# Minibinder variants against a FERM domain-containing protein

The target is a FERM domain-containing protein from Cicadomorpha.

Target sequence: MRKVWMTMVPGRDRQADTICHYPQELPKYMLGYQKCSKSDAILLAALIYRATFGDSLLELQNNSKKVIANLVPPFLLKLQSIKEWKKVIIEAYNNNSALSSEDAKIEFLKFVFPWSTFGSAFFDVKQMTDQQRFPEDITLAINKNGVFILDSQTREPLTLYPYTELTNWSSGRSTFTLNIGSVKLLCYTKLGYKMDDLITSYTALISPPNNGL

Starting binder sequence: SKEEIERIKEEIKEALERVKKASSKEEAEAAFKEALEKFEYLAEKYGNELSSSFLYAYLAVVRNSKLIKRLIAENSPSERAIANSIIQQYLLLL

Predicted starting complex, target first:
């Protein structure tokens, strides 16, 4: 699984894209883990709509509020009215009329693929030990590029730690600890075992000579 | 013209490859600046004529430019590897 994220390129394996990658990435986008602009969200909403409903605007026209809530992440939804969202999504949908539903899934992946946190697993945690450096509520995004620290409320990337900078890490039943040189990050979470597994796997794939463990 | 778009797109790819191959941070910084300027030129001049893949790469480069500049400026082997991995995503999309 982790090796797939190392070499994945949207459009090169259409079945993997539509069956595996799109269903994995769409929920992460909709949960708002990756900050984006309103104009990005309009384009992505049109792609998500075409991916789901194809060449028919009936669902958007007949059930606009419910449909748009599944096209736009909640933190962006409040930026304008449902009527305004409907108008701009229809305009963007009409601009991608050449796309099949499968093509729209691939275009979604192509749009988000170059984001630095693409392919991440996201973990909302409370950190307990470095309140001067980070807020109490943070999100760890773990992918091939390293461990990103995001502000859980704003989704702003606070920093990135390359795997070769990680001194060590450990997990307990309700904790996860990450040491980066002199920086210590103690997190309250029941998912520490998953973070431990991911970091161990990526470290082994990306930087085995630099990981003198 | 379509010919100019493709020529400058290749120049962008070449500049991004130079960032990855640079032996000094100054060389990497200069190559990245060149790539950014050419991205901006095509976006301003040819907006609606650009492919979706190009536009997605451009928007992502703008989004990530501060991160990439920081990684290049730190110039440690691991930070350069991360910058190069992100840049490779742009090259694969272009």
């Amino acid at each position: 699984m982790r090796k797939v994220w190392m070499t994945m390129v949207p459009g090169r394996d259409r079945q993997a894209d539509t069956i595996c990658h799109y269903p994995q990435e769409l929920p992460k986008y909709m949960l708002g883990y990756q900050k984006c602009s309103k104009s990005d969200a309009i384009l992505l909403a049109a792609l998500i709509y075409r991916a789901t409903f194809g060449d028919s605007l009936l669902e958007l026209q007949n059930n606009s509020k419910k449909v748009i809530a599944n096209l736009v992440p909640p933190f962006l939804l409040k930026l304008q009215s449902i009527k305004e969202w409907k108008k701009v999504i229809i305009e963007a949908y009409n601009n991608n009329s050449a796309l099949s539903s499968e093509d729209a899934k691939i275009e979604f992946l192509k749009f988000v693929f170059p984001w630095s946190t693409f392919g991440s697993a996201f973990f909302d945690v409370k950190q307990m030990t470095d309140q001067q450096r980070f807020p109490e509520d943070i999100t760890l995004a773990i992918n091939k590029n390293g461990v990103f620290i995001l502000d859980s409320q704003t989704r702003e990337p606070l920093t990135l730690y390359p795997y070769t900078e990680l001194t060590n890490w450990s997990s307990g039943r309700s904790t996860f600890t990450l040491n980066i040189g002199s920086v210590k990050l103690l997190c309250y979470t029941k998912l520490g075992y998953k973070m431990d597994d991911l970091i161990t796997s990526y470290t082994a794939l990306i930087s085995p000579p630099n990981n003198g463990l | 013209s379509k010919e100019e778009i493709e020529r400058i797109k290749e120049e962008i790819k070449e500049a991004l490859e130079r960032v990855k191959k640079a032996s000094s941070k100054e060389e990497a910084e200069a190559a990245f600046k060149e790539a950014l300027e050419k991205f901006e030129y095509l976006a301003e001049k040819y907006g609606n004529e650009l492919s979706s893949s190009f536009l997605y790469a451009y928007l992502a480069v703008v989004r990530n430019s501060k991160l990439i500049k920081r990684l290049i400026a730190e110039n440690s082997p691991s930070e350069r590897a991360i910058a190069n991995s992100i840049i490779q995503q742009y090259l694969l999309l272009l």

All structures and binding changes described here are computational predictions, not experimental observations.

## Y56P

The first mutation puts proline in place of binder Tyr56, a helix 3 residue that hydrogen-bonds to target Glu107 and packs against Lys110 and Phe111. The variant ranks lower than the starting design, which remains the reference for comparison. No reliable binding pose emerges. Proline offers neither the hydroxyl nor the aromatic face of tyrosine, and it may also distort the helix.

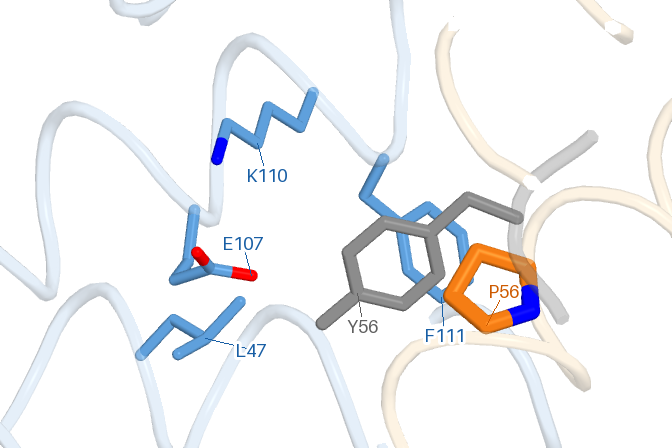
Y56P is shown with target Leu47, Glu107, Lys110 and Phe111, with the old side chain in gray, the new one in orange and target residues in blue. Only one of the repeated predictions is pictured each time, with dashes for its possible hydrogen bonds; some don't hold up in repeat predictions, and the text doesn't count them.

## I82P

Binder Ile82, in helix 4, rests against target Leu160 and Pro162. With proline here, computed binding goes down and the reference is kept. The binder's placement becomes uncertain, plausibly because proline covers less of this nonpolar patch and cannot donate a backbone hydrogen bond within the helix.

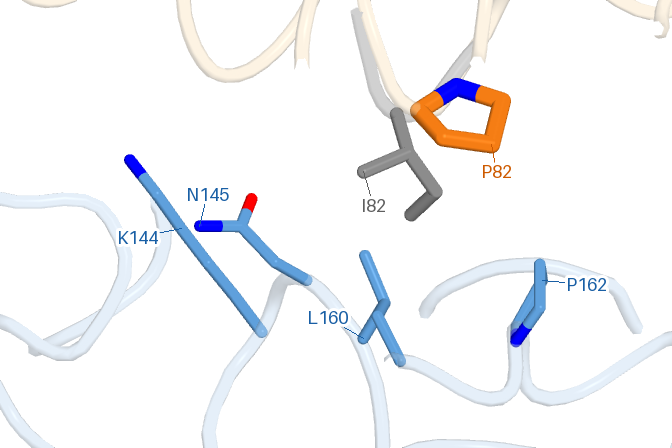
I82P is superimposed on the reference pose, near target Asn145, Leu160 and Pro162.

## S52H and Y90M

This variant changes binder Ser52, which hydrogen-bonds to target Glu107 from helix 3, and binder Tyr90, which lies against target Pro114 from helix 4. It is inferior by the score and is set aside. The model gives no dependable pose. Histidine may be too bulky for the serine site, and methionine gives up a favorable pairing of an aromatic ring with proline, but the two effects cannot be separated.

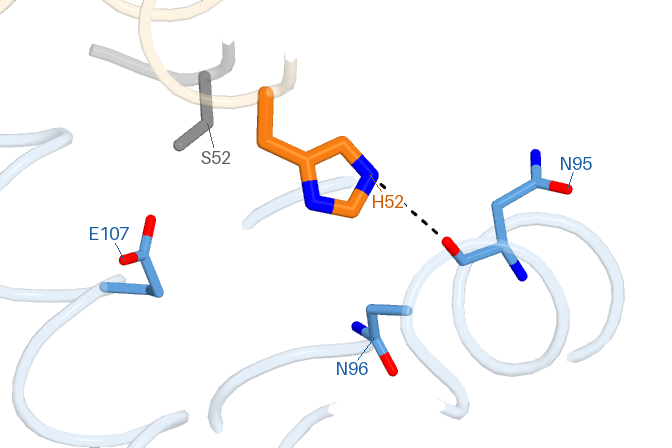
S52H is shown with target Asn95, Asn96 and Glu107.

## A43R

Ala43, in binder helix 2, has no consistent contact with the target and is replaced by arginine. The variant ranks higher and becomes the reference. Arg43 also makes no lasting contact, and binder Gln89 stops packing against target Lys144. The contacts do not explain the gain, though an indirect effect on the binder's fold or charge is possible.

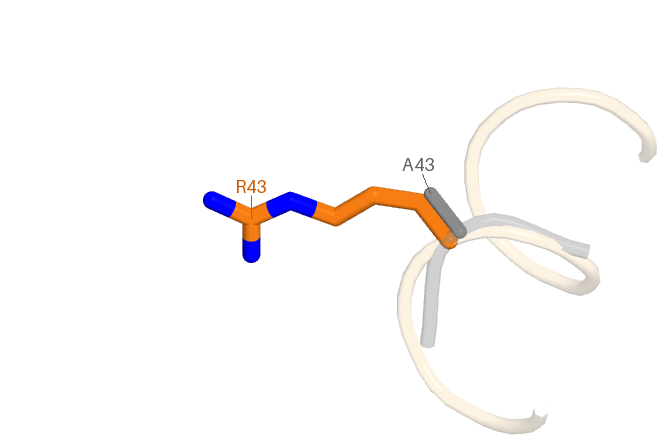
A43R is shown in close-up, with no target residue near enough to be drawn.

## E49S

Binder Glu49 lies in the loop before helix 3 and does not regularly touch the target. When it becomes serine, the modelled interaction gets weaker, so the A43R design remains the reference. The complex is no longer placed with confidence. No lost contact accounts for this; the glutamate may matter to the binder's own structure.

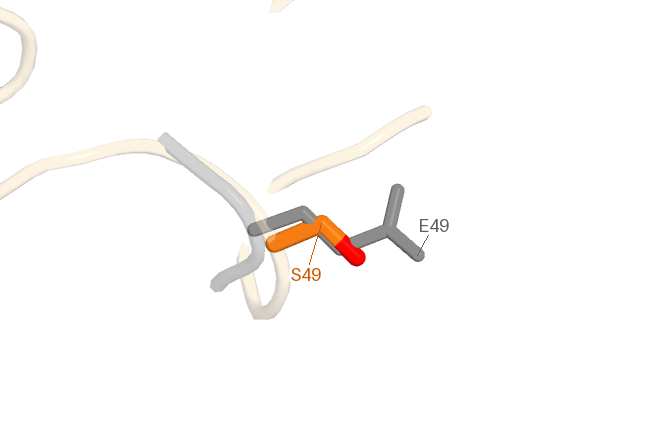
E49S is shown in close-up, with no target residue within drawing range.

## Y56I and L67F

Both mutations fall in binder helix 3. Tyr56 engages target Glu107, Lys110 and Phe111, whereas Leu67 only grazes target Ser116 and Phe148. Computed binding goes down sharply, and neither mutation is retained. The pose is unresolved. Isoleucine would lose the hydrogen bond to Glu107, and phenylalanine might crowd the site at position 67, but either could be responsible.

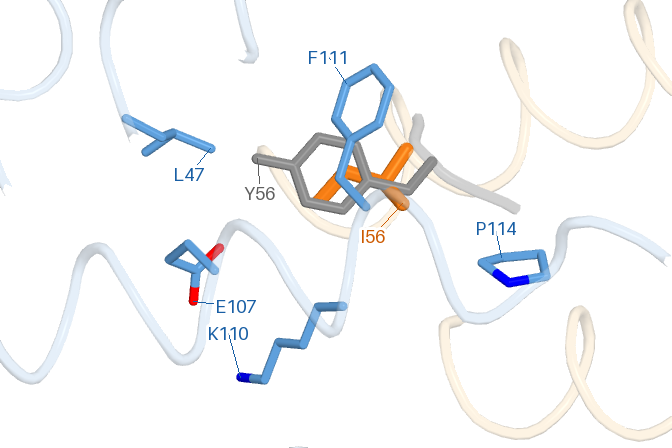
Y56I is shown with target Leu47, Glu107, Lys110, Phe111 and Pro114.

## L59A

Binder Leu59, which packs against target Phe111 from helix 3, is shortened to alanine. The variant ranks about level with the reference and is not adopted. Ala59 has no persistent target contact, while binder Gln89 gains a hydrogen bond to target Lys144. Either the leucine contributes little or the new bond offsets its loss.

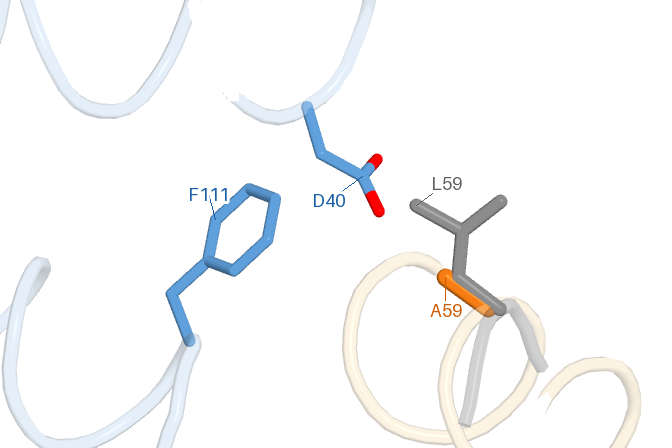
L59A is shown with target Asp40 and Phe111.

## S76W and L92I

Binder Ser76 sits in the loop before helix 4, in marginal contact with target Glu165, and binder Leu92 packs against target Val9 and Phe113 near the end of that helix. The double variant is far inferior by the score, leaving the reference unchanged. It yields no trustworthy pose. Tryptophan adds considerable bulk to the loop, and isoleucine branches closer to the backbone than leucine does, so either might spoil the fit.

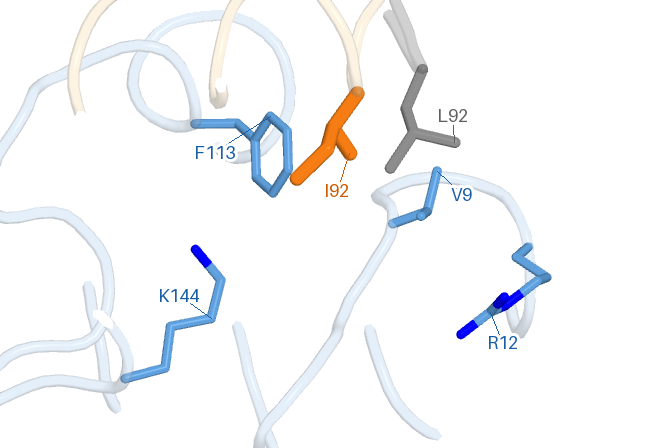
L92I is shown with target Val9, Arg12, Phe113 and Lys144.

## S53P

Proline replaces binder Ser53, an early helix 3 residue that just brushes target Lys110. The variant ranks much lower and is dropped. The model cannot settle on a binding mode. Because the original contact is so slight, a backbone effect seems the likelier cause: proline could displace the neighboring Ser52 and Tyr56, both of which bond to target Glu107.

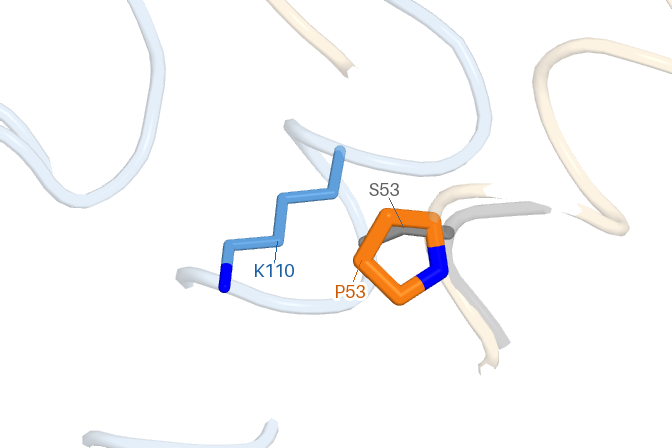
S53P is shown with target Lys110.

## S52D

Here binder Ser52, the hydrogen-bond partner of target Glu107, becomes aspartate. The modelled interaction gets much weaker, and serine is retained. No convincing pose is found. Aspartate is larger than serine and replaces a hydrogen-bond donor with a negative charge, which the glutamate would be expected to repel.

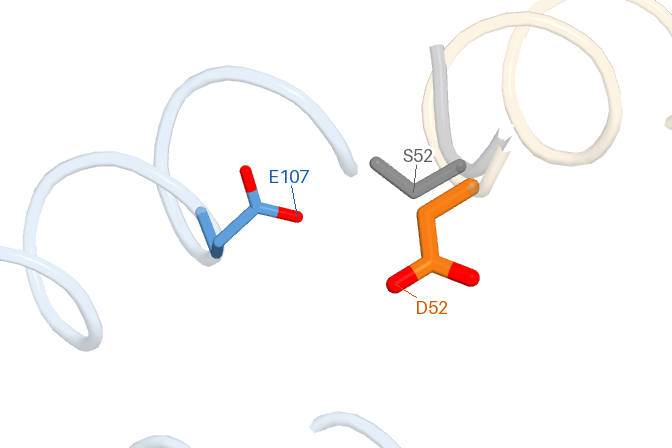
S52D is superimposed on the reference pose, near target Glu107.

## Y56W

Tryptophan is substituted for binder Tyr56, whose contacts are target Glu107, Lys110 and Phe111. Relative to the reference, computed binding goes down steeply, and the mutation is discarded. The binder has no well-defined position. Aromatic character alone appears insufficient, perhaps because the larger indole cannot reproduce both the packing of tyrosine and the reach of its hydroxyl.

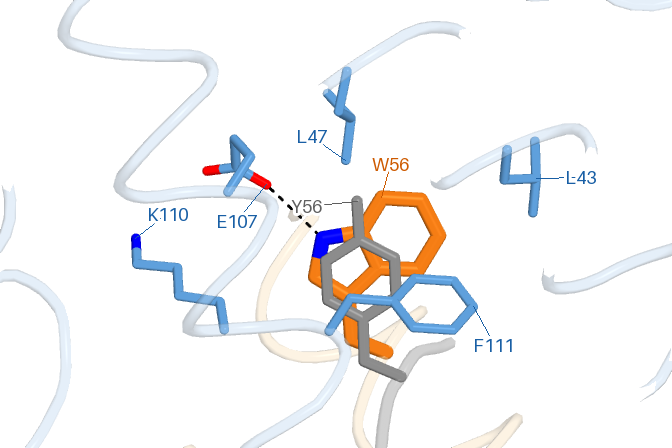
Y56W is shown with target Leu43, Leu47, Glu107, Lys110 and Phe111.

## R70E

This mutation reverses the charge of binder Arg70, a helix 3 residue in faint contact with target Thr159. The result is far inferior by the score, so arginine stays. The predicted pose is unreliable, and the faint contact hardly explains so large a loss. One possibility is that glutamate, being shorter and unable to donate hydrogen bonds, suits the nearby target backbone poorly.

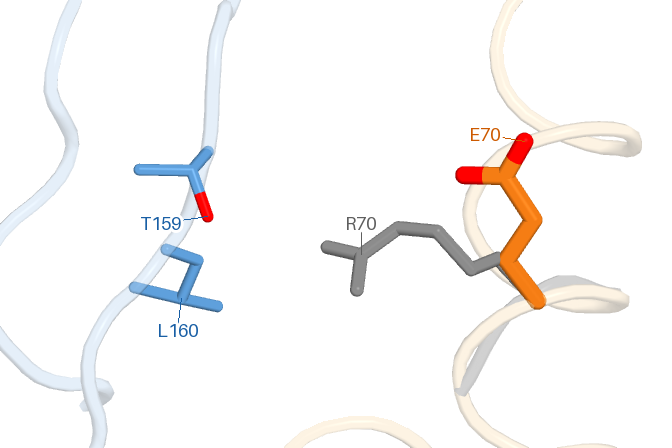
R70E is superimposed on the reference pose, near target Thr159 and Leu160.

## Y56R

Arginine takes the place of binder Tyr56, which bonds to target Glu107 while lying against Lys110 and Phe111. This variant ranks far lower than the reference and is not kept. Its pose is again uncertain. Arginine could in principle pair with Glu107, but it lacks the ring and brings a positive charge close to Lys110. Together, the substitutions at this position suggest a need for the particular shape and hydroxyl of tyrosine.

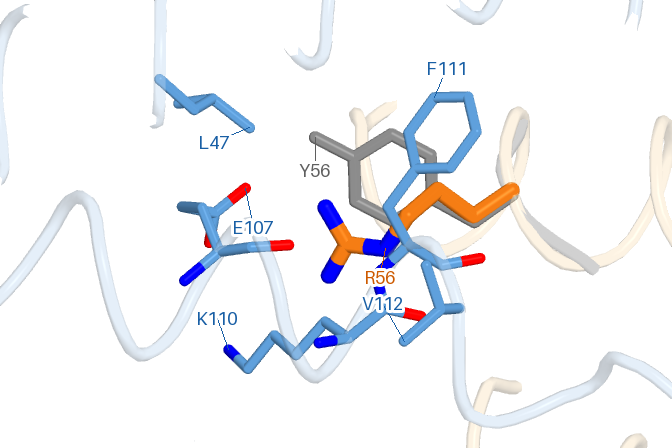
Y56R is superimposed on the reference pose, near target Leu47, Glu107, Lys110 and Phe111.

## S52Y

Binder Ser52 is changed to tyrosine, exchanging the small hydroxyl-bearing residue that bonds to target Glu107 for a large one. Computed binding goes down markedly, and the reference stands. The model finds no secure placement. The tyrosine hydroxyl lies much farther from the backbone, and the aspartate and histidine variants are also consistent with a site that favors a small, neutral donor.

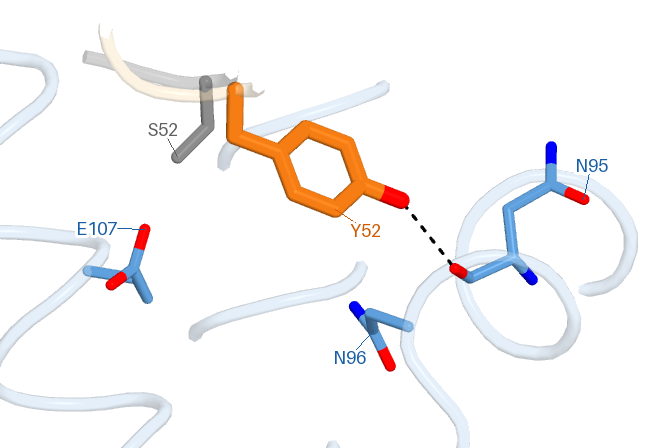
S52Y is shown with target Asn95, Asn96 and Glu107.

## Q89K

Binder Gln89, in helix 4, packs against target Phe113 and hydrogen-bonds to its backbone. With lysine in its place, the modelled interaction gets stronger, and Q89K joins A43R in the reference. Lys89 keeps the Phe113 contacts, adds a hydrogen bond to the backbone of target Trp115 and packs against Pro114, although binder Ile86 loses its packing on target Ser116. The lysine amino group probably suits the backbone carbonyls of this loop, while its aliphatic chain lies along the nonpolar rings.

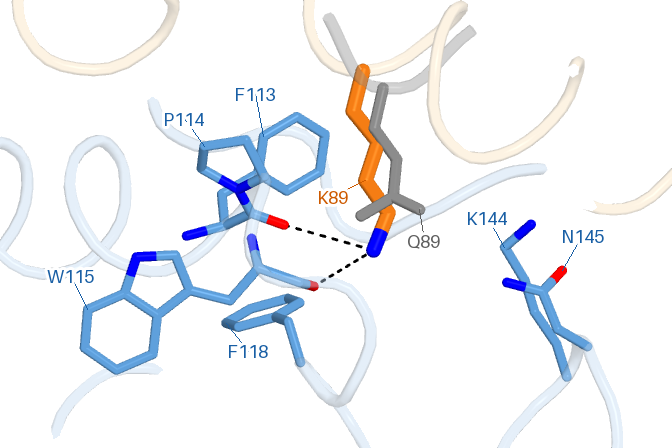
Q89K is shown with target Phe113, Pro114, Trp115, Phe118, Lys144 and Asn145.

## S78D and L93M

These mutations lie at opposite ends of binder helix 4. Ser78 packs against target Pro162 and hydrogen-bonds to Thr164, while Leu93 contacts target Lys110, Phe113 and Pro114. The pair ranks much lower and is not carried forward. No pose can be assigned with confidence. Aspartate may be repelled by target Glu165, and the flexible methionine may fit less snugly than leucine, but their separate contributions are unknown.

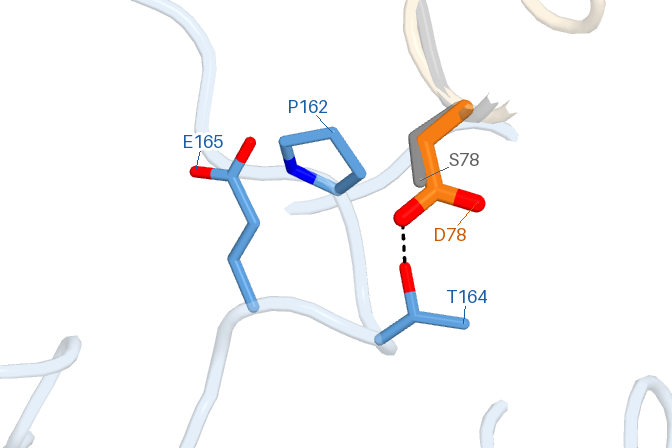
S78D is shown with target Pro162, Thr164 and Glu165.

## A57P and E79K

Binder Ala57, in helix 3, has no sustained target contact, and binder Glu79, in helix 4, lies close to the similarly charged target Glu165. The variant is superior by the score, and both mutations enter the reference. Pro57 still makes no regular contact, whereas Lys79 packs against target Pro162. Binder Leu71 gains packing on target Leu160, and binder Ser78 loses its hydrogen bond to target Thr164. Relief of charge repulsion is a plausible explanation, but neither mutation is tested alone, so neither can be given the credit.

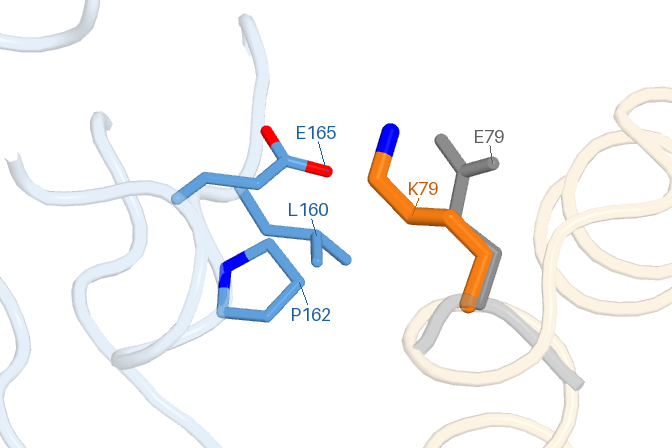
E79K is shown with target Leu160, Pro162 and Glu165.

## N64D

Binder Asn64, in helix 3, hydrogen-bonds to the backbone of target Pro114 and is replaced by the similarly sized aspartate. Computed binding goes up substantially, and the variant becomes the reference. Asp64 instead packs against target Ser116 and hydrogen-bonds to both its backbone and its side chain. Binder Arg63 gains a hydrogen bond to target Thr117, while binder Ser85 loses its bond to target Asn145. The gain likely arises because a carboxylate is a strong acceptor, well matched to the backbone NH and hydroxyl of a serine.

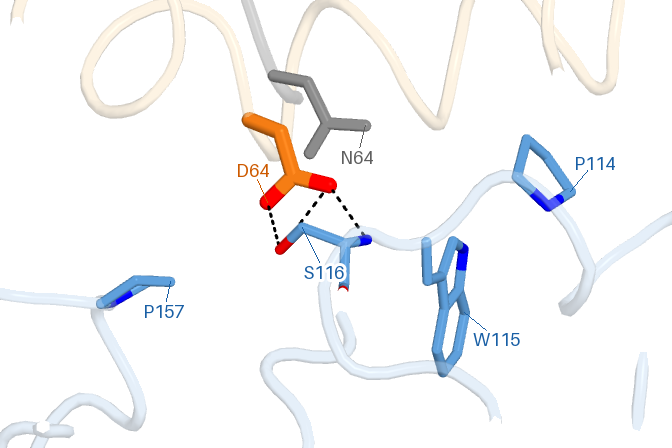
N64D is shown with target Pro114, Trp115, Ser116 and Pro157.

## Final design

The best design carries A43R, A57P, N64D, E79K and Q89K. It ranks far higher than the starting design, and its interface is predicted with confidence.

Final binder sequence: SKEEIERIKEEIKEALERVKKASSKEEAEAAFKEALEKFEYLREKYGNELSSSFLYPYLAVVRDSKLIKRLIAENSPSKRAIANSIIQKYLLLL

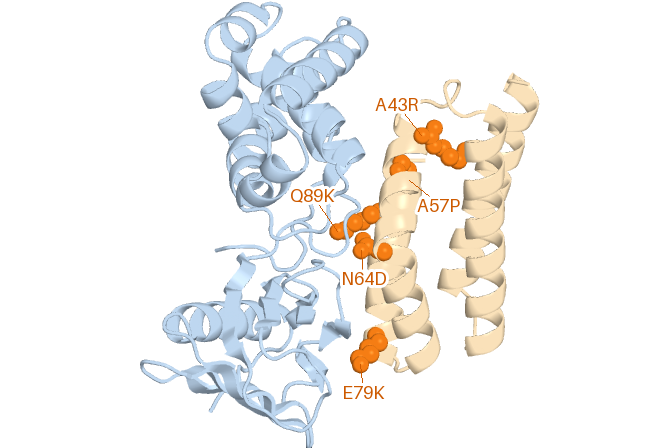
The final complex is shown with the target in pale blue, the binder in pale orange and the side chains that differ from the start as orange spheres.

## What the predictions favor

The predictions favor a binder whose helices 3 and 4 meet the target loop from Pro114 to Thr117 with complementary polar groups. Aspartate at binder position 64 accepts hydrogen bonds from target Ser116, lysine at 89 donates to the backbone of target Phe113 and Trp115, and binder Arg63 reaches target Thr117 and the Lys35 backbone. Nonpolar packing surrounds these bonds, with binder Ala60, Tyr90 and Leu93 on target Pro114 and binder Leu92 on target Val9 and Phe113.

Near target Glu107, the preference is for a small, neutral donor such as serine at binder position 52 and for tyrosine at 56. Binder Leu59 appears more dispensable. On the other flank, binder Leu67, Leu71 and Ile82 cover a nonpolar surface formed by target Phe148, Pro157, Leu160 and Pro162. In the final model, binder Arg70 bonds to the backbone of target Pro157 and Leu158, and binder Ser76 and Ser78 bond to target Glu165.

Acidic residues are best avoided at binder positions 52 and 70, and probably at 78 and 79, where the evidence comes only from paired mutations. Bulk at 52 is disfavored, as is proline at 53, 56 or 82, although proline at 57 is tolerated alongside Lys79. Away from the interface, the predictions favor arginine at binder position 43 and glutamate at 49, for reasons the contacts do not reveal.